The target was a tetratricopeptide repeat protein from Hyphomicrobiales.

Target sequence: MQEPTDVKYYPSDEPVRMGLEQYNRGNYGISQRYFKDAVEKAPRDVTAWVGLAASYDKLRRFDLADQAYAQAIRLGGETVQILNDQGYSLMLRGNLNGARRKFERAYSLDPGNPVIANNLELLNGSRKFIERPPNNQP

Starting minibinder sequence: MTLRELELEFRRVSPGPFIYASFAQLHKEMKRKLESGEMSREEVLAVIEEKTSGFTEEQKELVRKIVELDL

Computed backbone of the complex, before any changes:
Amino acid sequence: MQEPTDVKYYPSDEPVRMGLEQYNRGNYGISQRYFKDAVEKAPRDVTAWVGLAASYDKLRRFDLADQAYAQAIRLGGETVQILNDQGYSLMLRGNLNGARRKFERAYSLDPGNPVIANNLELLNGSRKFIERPPNNQP
Amino acid sequence: MTLRELELEFRRVSPGPFIYASFAQLHKEMKRKLESGEMSREEVLAVIEEKTSGFTEEQKELVRKIVELDL
């Protein structure tokens, strides 16, 4: 019966939904609090850990983001989503070689993905010491 | 718009890759299940609507276009 577990019901479902909504509105402090509540209610919810990590990235709390990514990987492995999000996180903090390795690995798992290809293009432009920081686009 | 253009626009209107990657993974998995016969189109659409309920209206419109084009 359990097709995949993507329709699975977790006690973290409501805080994950609220965290996603606040993240989309740019309210990263609020989204972080919802995703933290989600991981406390369901410590095995990979989506909640990734949301927490993504919120910490936007708050530039990169040590906390790394801890949350590590939990997501421990529970669910190095998925295309997590690798791409980690690459973005590394770009935000200026670790461009690390970011490229993450994006290249994500691309090898999902070849032809236009969002990841775009990330690699942005990264190549940044290696020319462009004066602006990496933007929020993938 | 092509599928690639819609996916890039979805990323552009989103605050970061977390949202896009979550939808892209969902879309890919639902397409696989539809093509394999594990789920009907009605079931796939219901799961997508449930999982995207927290998206902005702009994101939801792009999701509808992507689903209509590719599912």
């Amino acid at each position: 019966m359990q097709e995949p577990t993507d329709v699975k019901y977790y006690p973290s479902d409501e805080p994950v939904r609220m965290g996603l909504e606040q993240y989309n509105r740019g309210n990263y402090g609020i989204s972080q609090r919802y995703f933290k509540d989600a991981v406390e209610k369901a410590p095995r919810d990979v989506t909640a850990w990734v949301g927490l990590a993504a919120s910490y990235d936007k708050l530039r709390r990169f040590d906390l983001a790394d801890q949350a990514y590590a939990q997501a990987i421990r529970l669910g492995g190095e998925t295309v989503q997590i690798l791409n999000d980690q690459g973005y996180s590394l770009m935000l903090r200026g670790n461009l070689n690390g970011a490229r390795r993450k994006f290249e690995r994500a691309y090898s798992l999902d070849p032809g993905n236009p969002v990841i290809a775009n990330n690699l293009e942005l990264l190549n432009g940044s290696r020319k010491f462009i004066e602006r920081p990496p933007n929020n686009q993938p | 718009m092509t599928l690639r253009e819609l996916e890039l626009e979805f990323r552009r209107v989103s605050p970061g890759p977390f949202i896009y990657a979550s939808f892209a993974q969902l879309h890919k998995e639902m397409k696989r299940k539809l093509e394999s016969g594990e789920m009907s189109r009605e079931e796939v659409l219901a799961v997508i609507e449930e999982k995207t309920s927290g998206f902005t209206e702009e994101q939801k419109e792009l999701v509808r276009k992507i689903v209509e084009l590719d599912l």

All structures, and all verdicts on how a replacement affected binding, were computed rather than measured.

## Design 1: P17K

The replacement P17K, in the binder's second helix, was predicted to weaken binding. Pro17 had rested against the target's Tyr88, whereas the lysine variant could not be placed reliably on the target. A long, flexible, positively charged side chain may have been a poor match for a site that had held a compact ring. The starting design remained the running best.

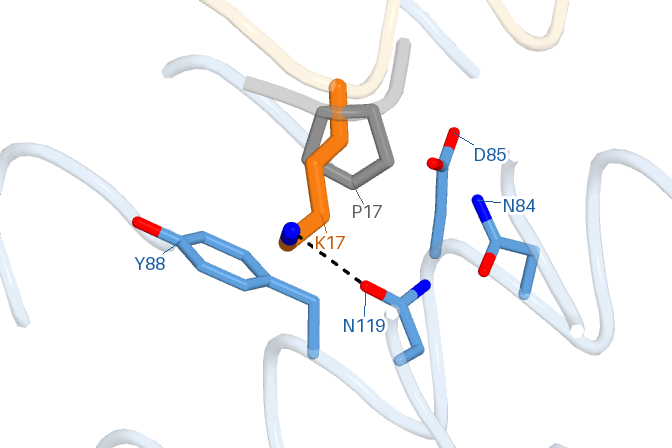
P17K is shown with the old side chain in gray, the new one in orange, and target residues Asn84, Asp85, Tyr88 and Asn119 in blue. Each close-up shows one of several predicted models, with close polar atoms joined by dashes; a bond that most other predictions lack is treated as absent in the text.

## Design 2: I19F

Predicted affinity fell with I19F, also in the second helix. The binder's Ile19 had lain against the target's Tyr23 and Asn24, and no dependable binding arrangement emerged with phenylalanine. Both side chains are hydrophobic, so the size or flat shape of the ring was the likelier problem.

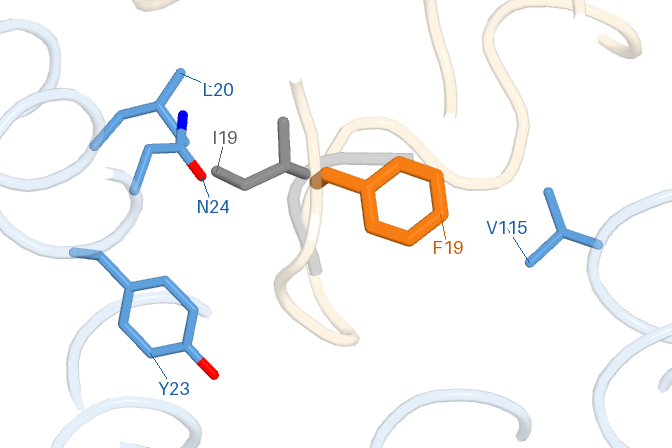
I19F is shown with target residues Leu20, Tyr23, Asn24 and Val115.

## Design 3: I19L and Q59Y

Combining I19L with Q59Y, in the fourth helix, was predicted to be damaging. Both original residues had met the target's Asn24, Ile19 through packing and Gln59 through a hydrogen bond. Leucine branches differently from isoleucine, and tyrosine lacks glutamine's amide, so either could have disturbed this patch. The new contacts were uncertain, and the two effects could not be separated.

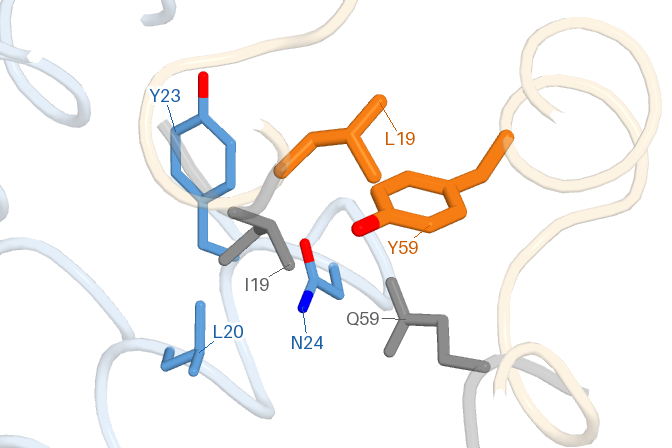
I19L and Q59Y appear with target residues Leu20, Tyr23 and Asn24.

## Design 4: G16N

G16N, in the loop before the second helix, made the design less likely to bind, by the model. The binder's Gly16 had only grazed the target's Tyr23, and the variant's position was unresolved. Glycine takes up little room and adopts backbone angles that are hard for most residues, and the loop may have needed either property.

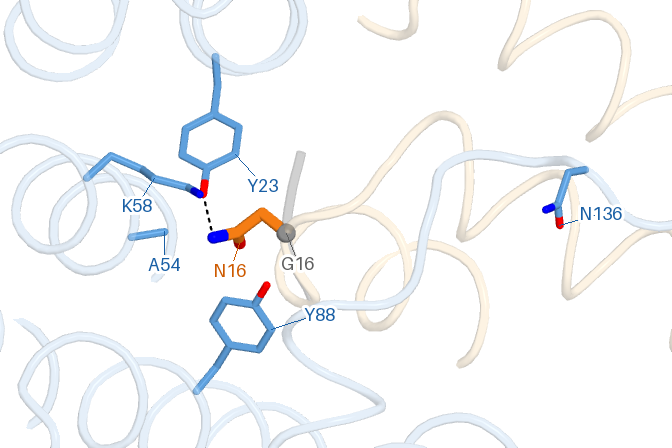
G16N is shown with target residues Tyr23, Ala54, Lys58 and Tyr88.

## Design 5: P15V

Predicted affinity was lower with P15V, in the same loop. Pro15 had nestled against the target's Tyr23 and Asn24 while its backbone hydrogen-bonded to the target's Lys58. Valine gave no trustworthy complex to inspect. Because proline restricts its own backbone, it may have held the loop in shape for those contacts.

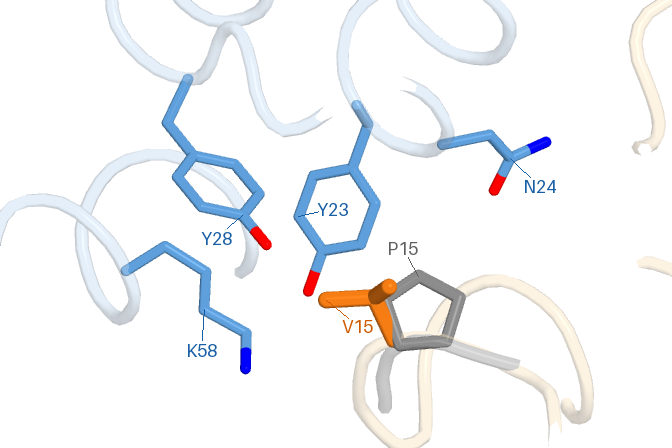
P15V appears with target residues Tyr23, Asn24, Tyr28 and Lys58.

## Design 6: L26K

L26K, further along the second helix, was predicted to weaken binding. The binder's Leu26 had made no lasting contact with the target, and the lysine variant could not be positioned with certainty, so contacts did not explain the result. Trading a hydrophobic side chain for a charged one might have unsettled the binder's own fold.

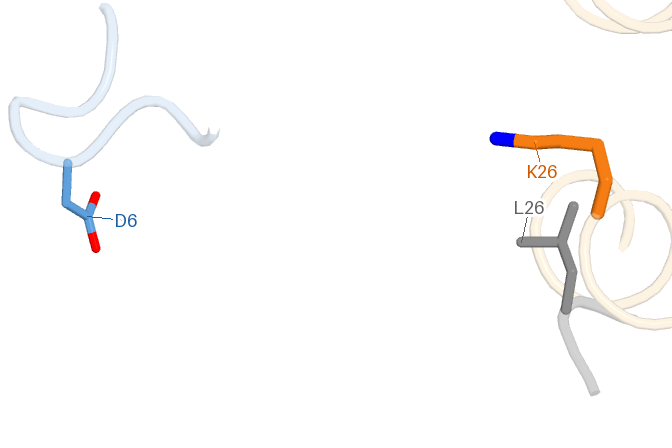
L26K is shown with target residue Asp6.

## Design 7: Q25T

Q25T, in the second helix, was predicted to be tolerated, leaving binding about the same. Gln25 had brushed the target's Gln81, and the shorter threonine made no consistent contact. So light a touch apparently contributed little at this stage. The replacement was not carried forward.

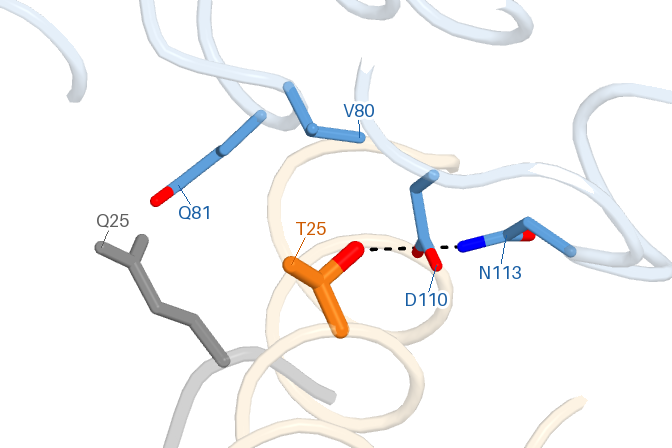
Q25T appears with target residues Val80, Gln81, Asp110 and Asn113.

## Design 8: T56H

Predicted affinity rose with T56H, in the loop before the fourth helix. Thr56 had scarcely reached the target's Asn24, but histidine lay against that residue and hydrogen-bonded to its backbone. The larger ring, with its polar nitrogens, seemed able to span a gap that threonine could not. The binder also shifted, bringing its Leu8 against the target's Asn118, which may have contributed. This design became the running best.

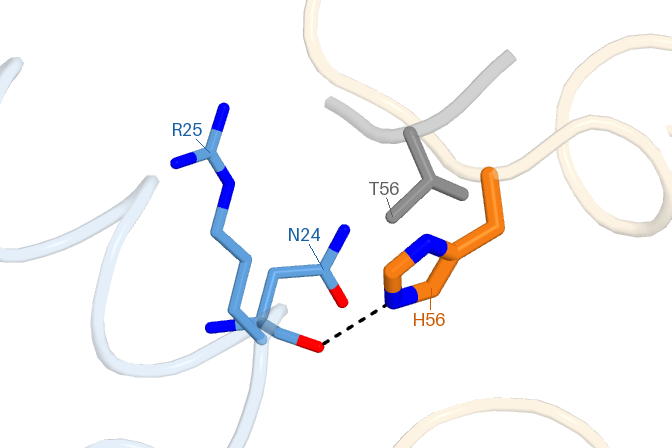
T56H is shown with target residues Asn24 and Arg25.

## Design 9: F18L

F18L, in the second helix, was predicted to be severely damaging. The binder's Phe18 had occupied a largely hydrophobic pocket formed by the target's Leu20, Tyr23, Phe35, Val50, Gly51 and Ala54. With leucine, no reliable complex was found. Small residues such as glycine and alanine leave a hollow on a helix surface, and leucine probably filled this one less completely than the aromatic ring had.

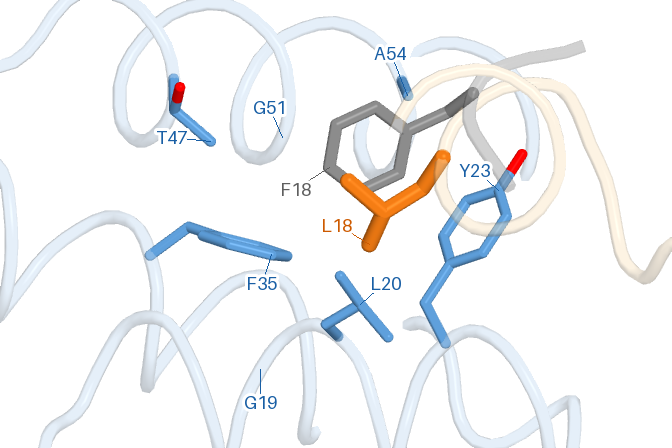
F18L is overlaid on the earlier design's pose, with target residues including Leu20, Tyr23, Phe35 and Ala54.

## Design 10: R11M

With R11M, in the first helix, predicted affinity was lower. Arg11 had leaned on the target's Val115, and the methionine variant's placement was unclear. Methionine can mimic the hydrocarbon stem of arginine, so that packing contact alone did not explain the loss. The charged tip or the extra reach may have mattered.

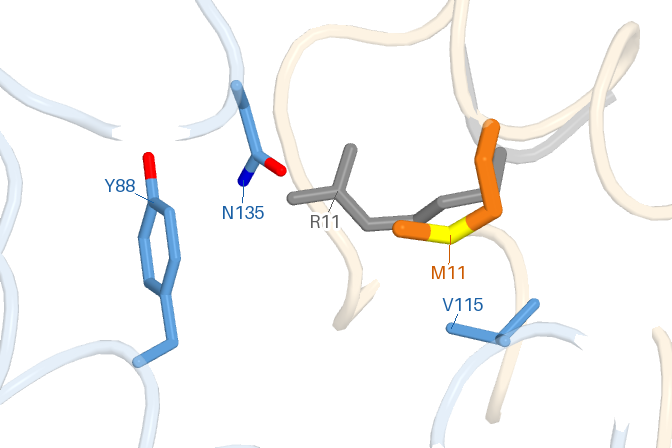
R11M is overlaid on the earlier design's pose, with target residues Tyr88, Val115 and Asn135.

## Design 11: F18I

Predicted affinity fell sharply with F18I. The binder's Phe18 had sat in the pocket around the target's Tyr23 and Phe35, but isoleucine yielded no credible bound arrangement. Together with the leucine result, this suggested that hydrophobicity was not enough, and that the pocket favored a large, flat ring.

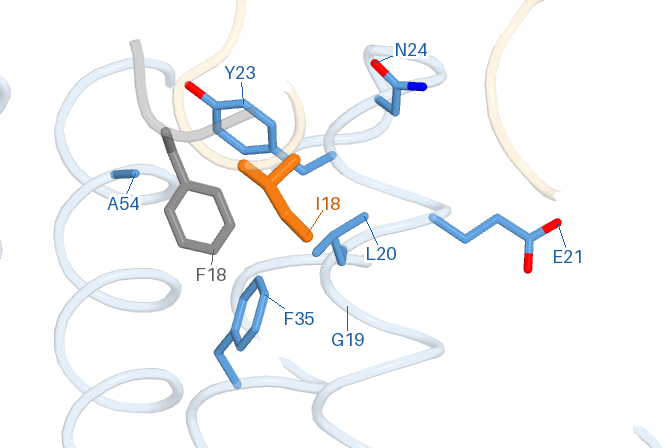
F18I is overlaid on the earlier design's pose, with target residues including Leu20, Tyr23, Phe35 and Ala54.

## Design 12: R4F

R4F, early in the first helix, made the design far less likely to bind, by the model. Arg4 had lain across the target's Pro114, and the variant's contacts could not be established. Aromatic rings often pack well against proline, so the old contact offered no clear explanation. The position may have needed a flexible or charged side chain.

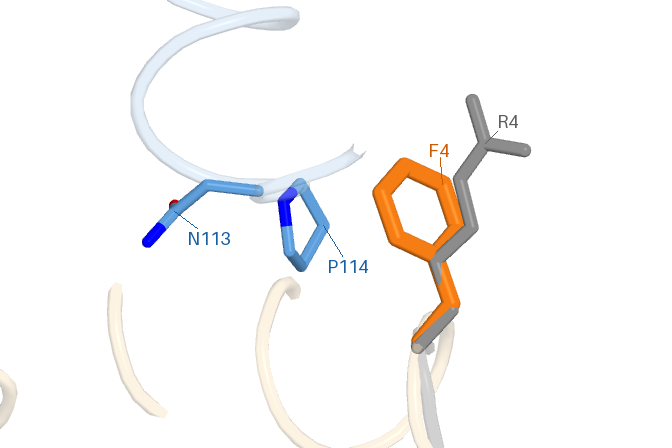
R4F is overlaid on the earlier design's pose, with target residues Asn113 and Pro114.

## Design 13: G16D

The loop replacement G16D was predicted to weaken binding greatly. In the running best, Gly16 had lightly touched the target's Tyr23, Lys58 and Tyr88. Aspartate might in principle have paired with that lysine, but no convincing complex emerged. As with asparagine, a lack of room or a strained loop was a plausible cause.

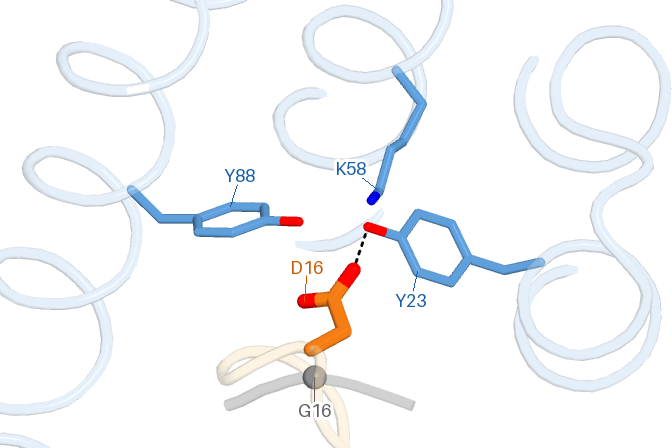
G16D appears with target residues Tyr23, Lys58 and Tyr88.

## Design 14: A21T

A21T, in the second helix, was predicted to be strongly advantageous. Ala21 had touched only the target's Gln81. Threonine kept that contact, packed against the target's Asp85 and hydrogen-bonded to it. A hydroxyl is a good donor to a carboxylate, which probably accounted for some of the gain.

The binder also moved. Its Arg4 formed a salt bridge with the target's Asp110, while its Val13 and His56 met the target's Arg132 and Asn135, respectively. In exchange, the binder's Leu8, Pro15 and Tyr20 lost their respective packing against the target's Asn118, Asn24 and Val115. This design, carrying T56H and A21T, became the running best.

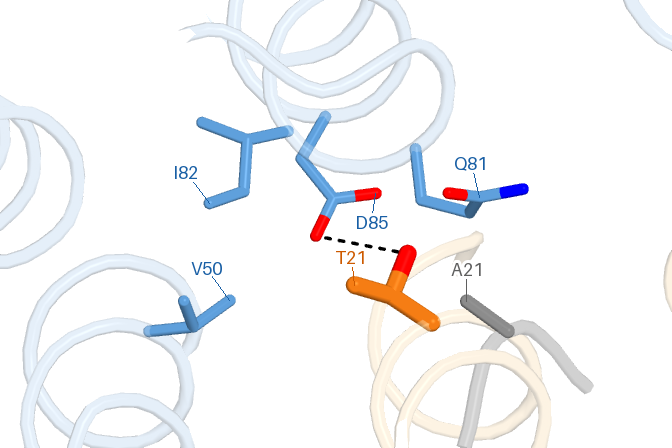
A21T is shown with target residues Val50, Gln81, Ile82 and Asp85.

## Design 15: R12W

Predicted affinity was much lower with R12W, in the first helix. The binder's Arg12 had only skimmed the target's Arg132, and the tryptophan variant had no well-defined position. Losing such a faint contact did not explain so large a drop, though the bulky indole may have been hard to accommodate.

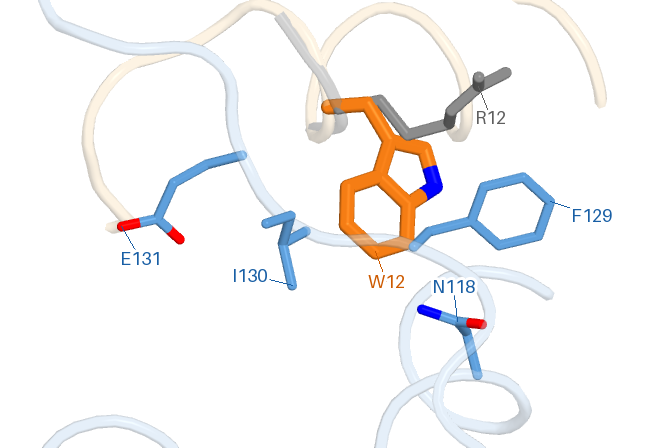
R12W is overlaid on the earlier design's pose, with target residues Asn118, Phe129, Ile130 and Glu131.

## Design 16: V13S and P17F

Together, V13S in the first helix and P17F in the second were predicted to be highly damaging. Val13 had rested on the target's Arg132, and Pro17 on the target's Asp85 and Tyr88. The new contacts remained unresolved. Serine offered less packing surface and phenylalanine may have crowded its site, but neither could be blamed alone.

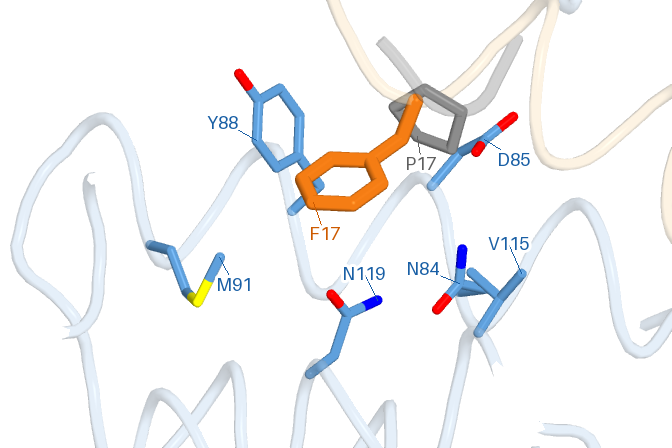
P17F appears with target residues including Asn84, Asp85, Tyr88 and Asn119.

## Design 17: P17R

Predicted affinity fell steeply with P17R. Pro17 had sat against the target's Asp85 and Tyr88, yet arginine produced no dependable complex despite the nearby negative charge. As with lysine, the side chain may have been too long for the site. Opposite charges help only when the geometry lets them meet.

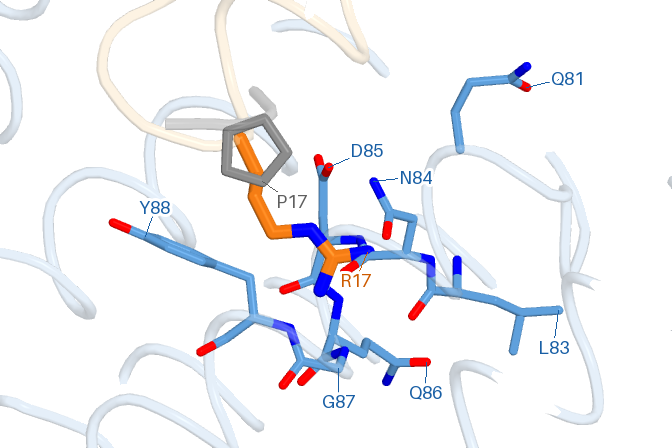
P17R is overlaid on the earlier design's pose, with target residues including Gln81, Asn84, Asp85 and Tyr88.

## Design 18: P17D and K33L

P17D and K33L, both in the second helix, were together predicted to strengthen binding. Where Pro17 had packed against the target's Asp85 and Tyr88, Asp17 kept the Tyr88 contact and hydrogen-bonded to the target's Asn84 and Asn119. A short carboxylate is well suited to accept bonds from such amides, which may have offset the like charge of the target's Asp85 close by. Neither Lys33 nor Leu33 of the binder made steady contact with the target, but an indirect effect was possible, so neither replacement could take sole credit.

The binder shifted again. Its Glu7 met the target's Pro114, its Pro15 returned to the target's Asn24, and its Tyr20 hydrogen-bonded to the target's Asn113. Its Arg4 lost the salt bridge to the target's Asp110, and the target's Arg132 lost both packing from the binder's Val13 and a salt bridge with the binder's Glu58. Both replacements were kept.

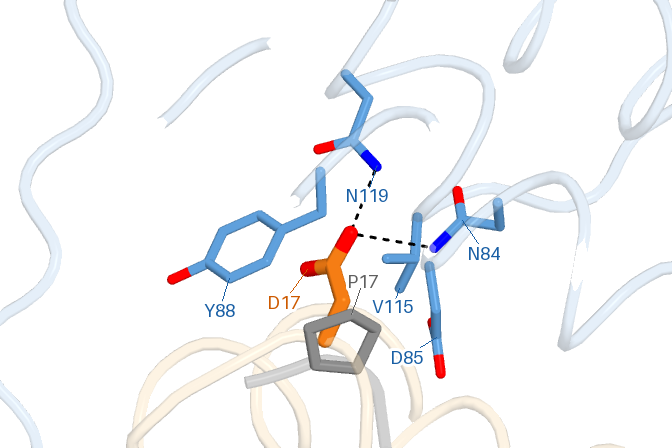
P17D is shown with target residues Asn84, Asp85, Tyr88, Val115 and Asn119.

## What the predictions favored

Design 18 was the best overall. It carried P17D, A21T, K33L and T56H, and its predicted affinity was far higher than that of the starting design.

Final sequence: MTLRELELEFRRVSPGDFIYTSFAQLHKEMKRLLESGEMSREEVLAVIEEKTSGFHEEQKELVRKIVELDL

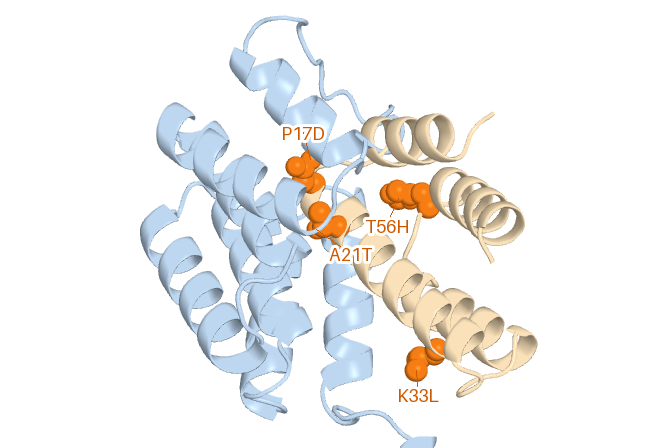
The whole final complex is shown with the target in pale blue, the binder in pale orange, and side chains that differ from the start as orange spheres.

The predictions favored an aromatic anchor with closely fitting polar contacts around it. The binder's Phe18 filled the target's hydrophobic pocket, while its Pro15 and Ile19 covered the target's Tyr23 and Asn24, with glycine preferred at binder position 16. Short polar side chains suited the neighboring patch: the binder's Thr21 hydrogen-bonded to the target's Gln81 and Asp85, and its Asp17, assessed only alongside Leu33, to the target's Asn84 and Asn119.

Further hydrogen bonds ran from the binder's His56 and Gln59 to the target's Asn24, from its Ser22 and Gln25 to the target's Gln81, and from its Tyr20 to the target's Asn113. The binder's first helix laid Arg4, Glu7, Leu8 and Arg11 over the target's surface around Pro114 and Val115.

In the binder, the predictions disfavored leucine or isoleucine at 18, long positive side chains at 17, asparagine or aspartate at 16, valine at 15 and phenylalanine at 19. They also disfavored the hydrophobic replacements tried for Arg4, Arg11 and Arg12, and lysine in place of Leu26, a sign that even residues with little or no target contact could matter.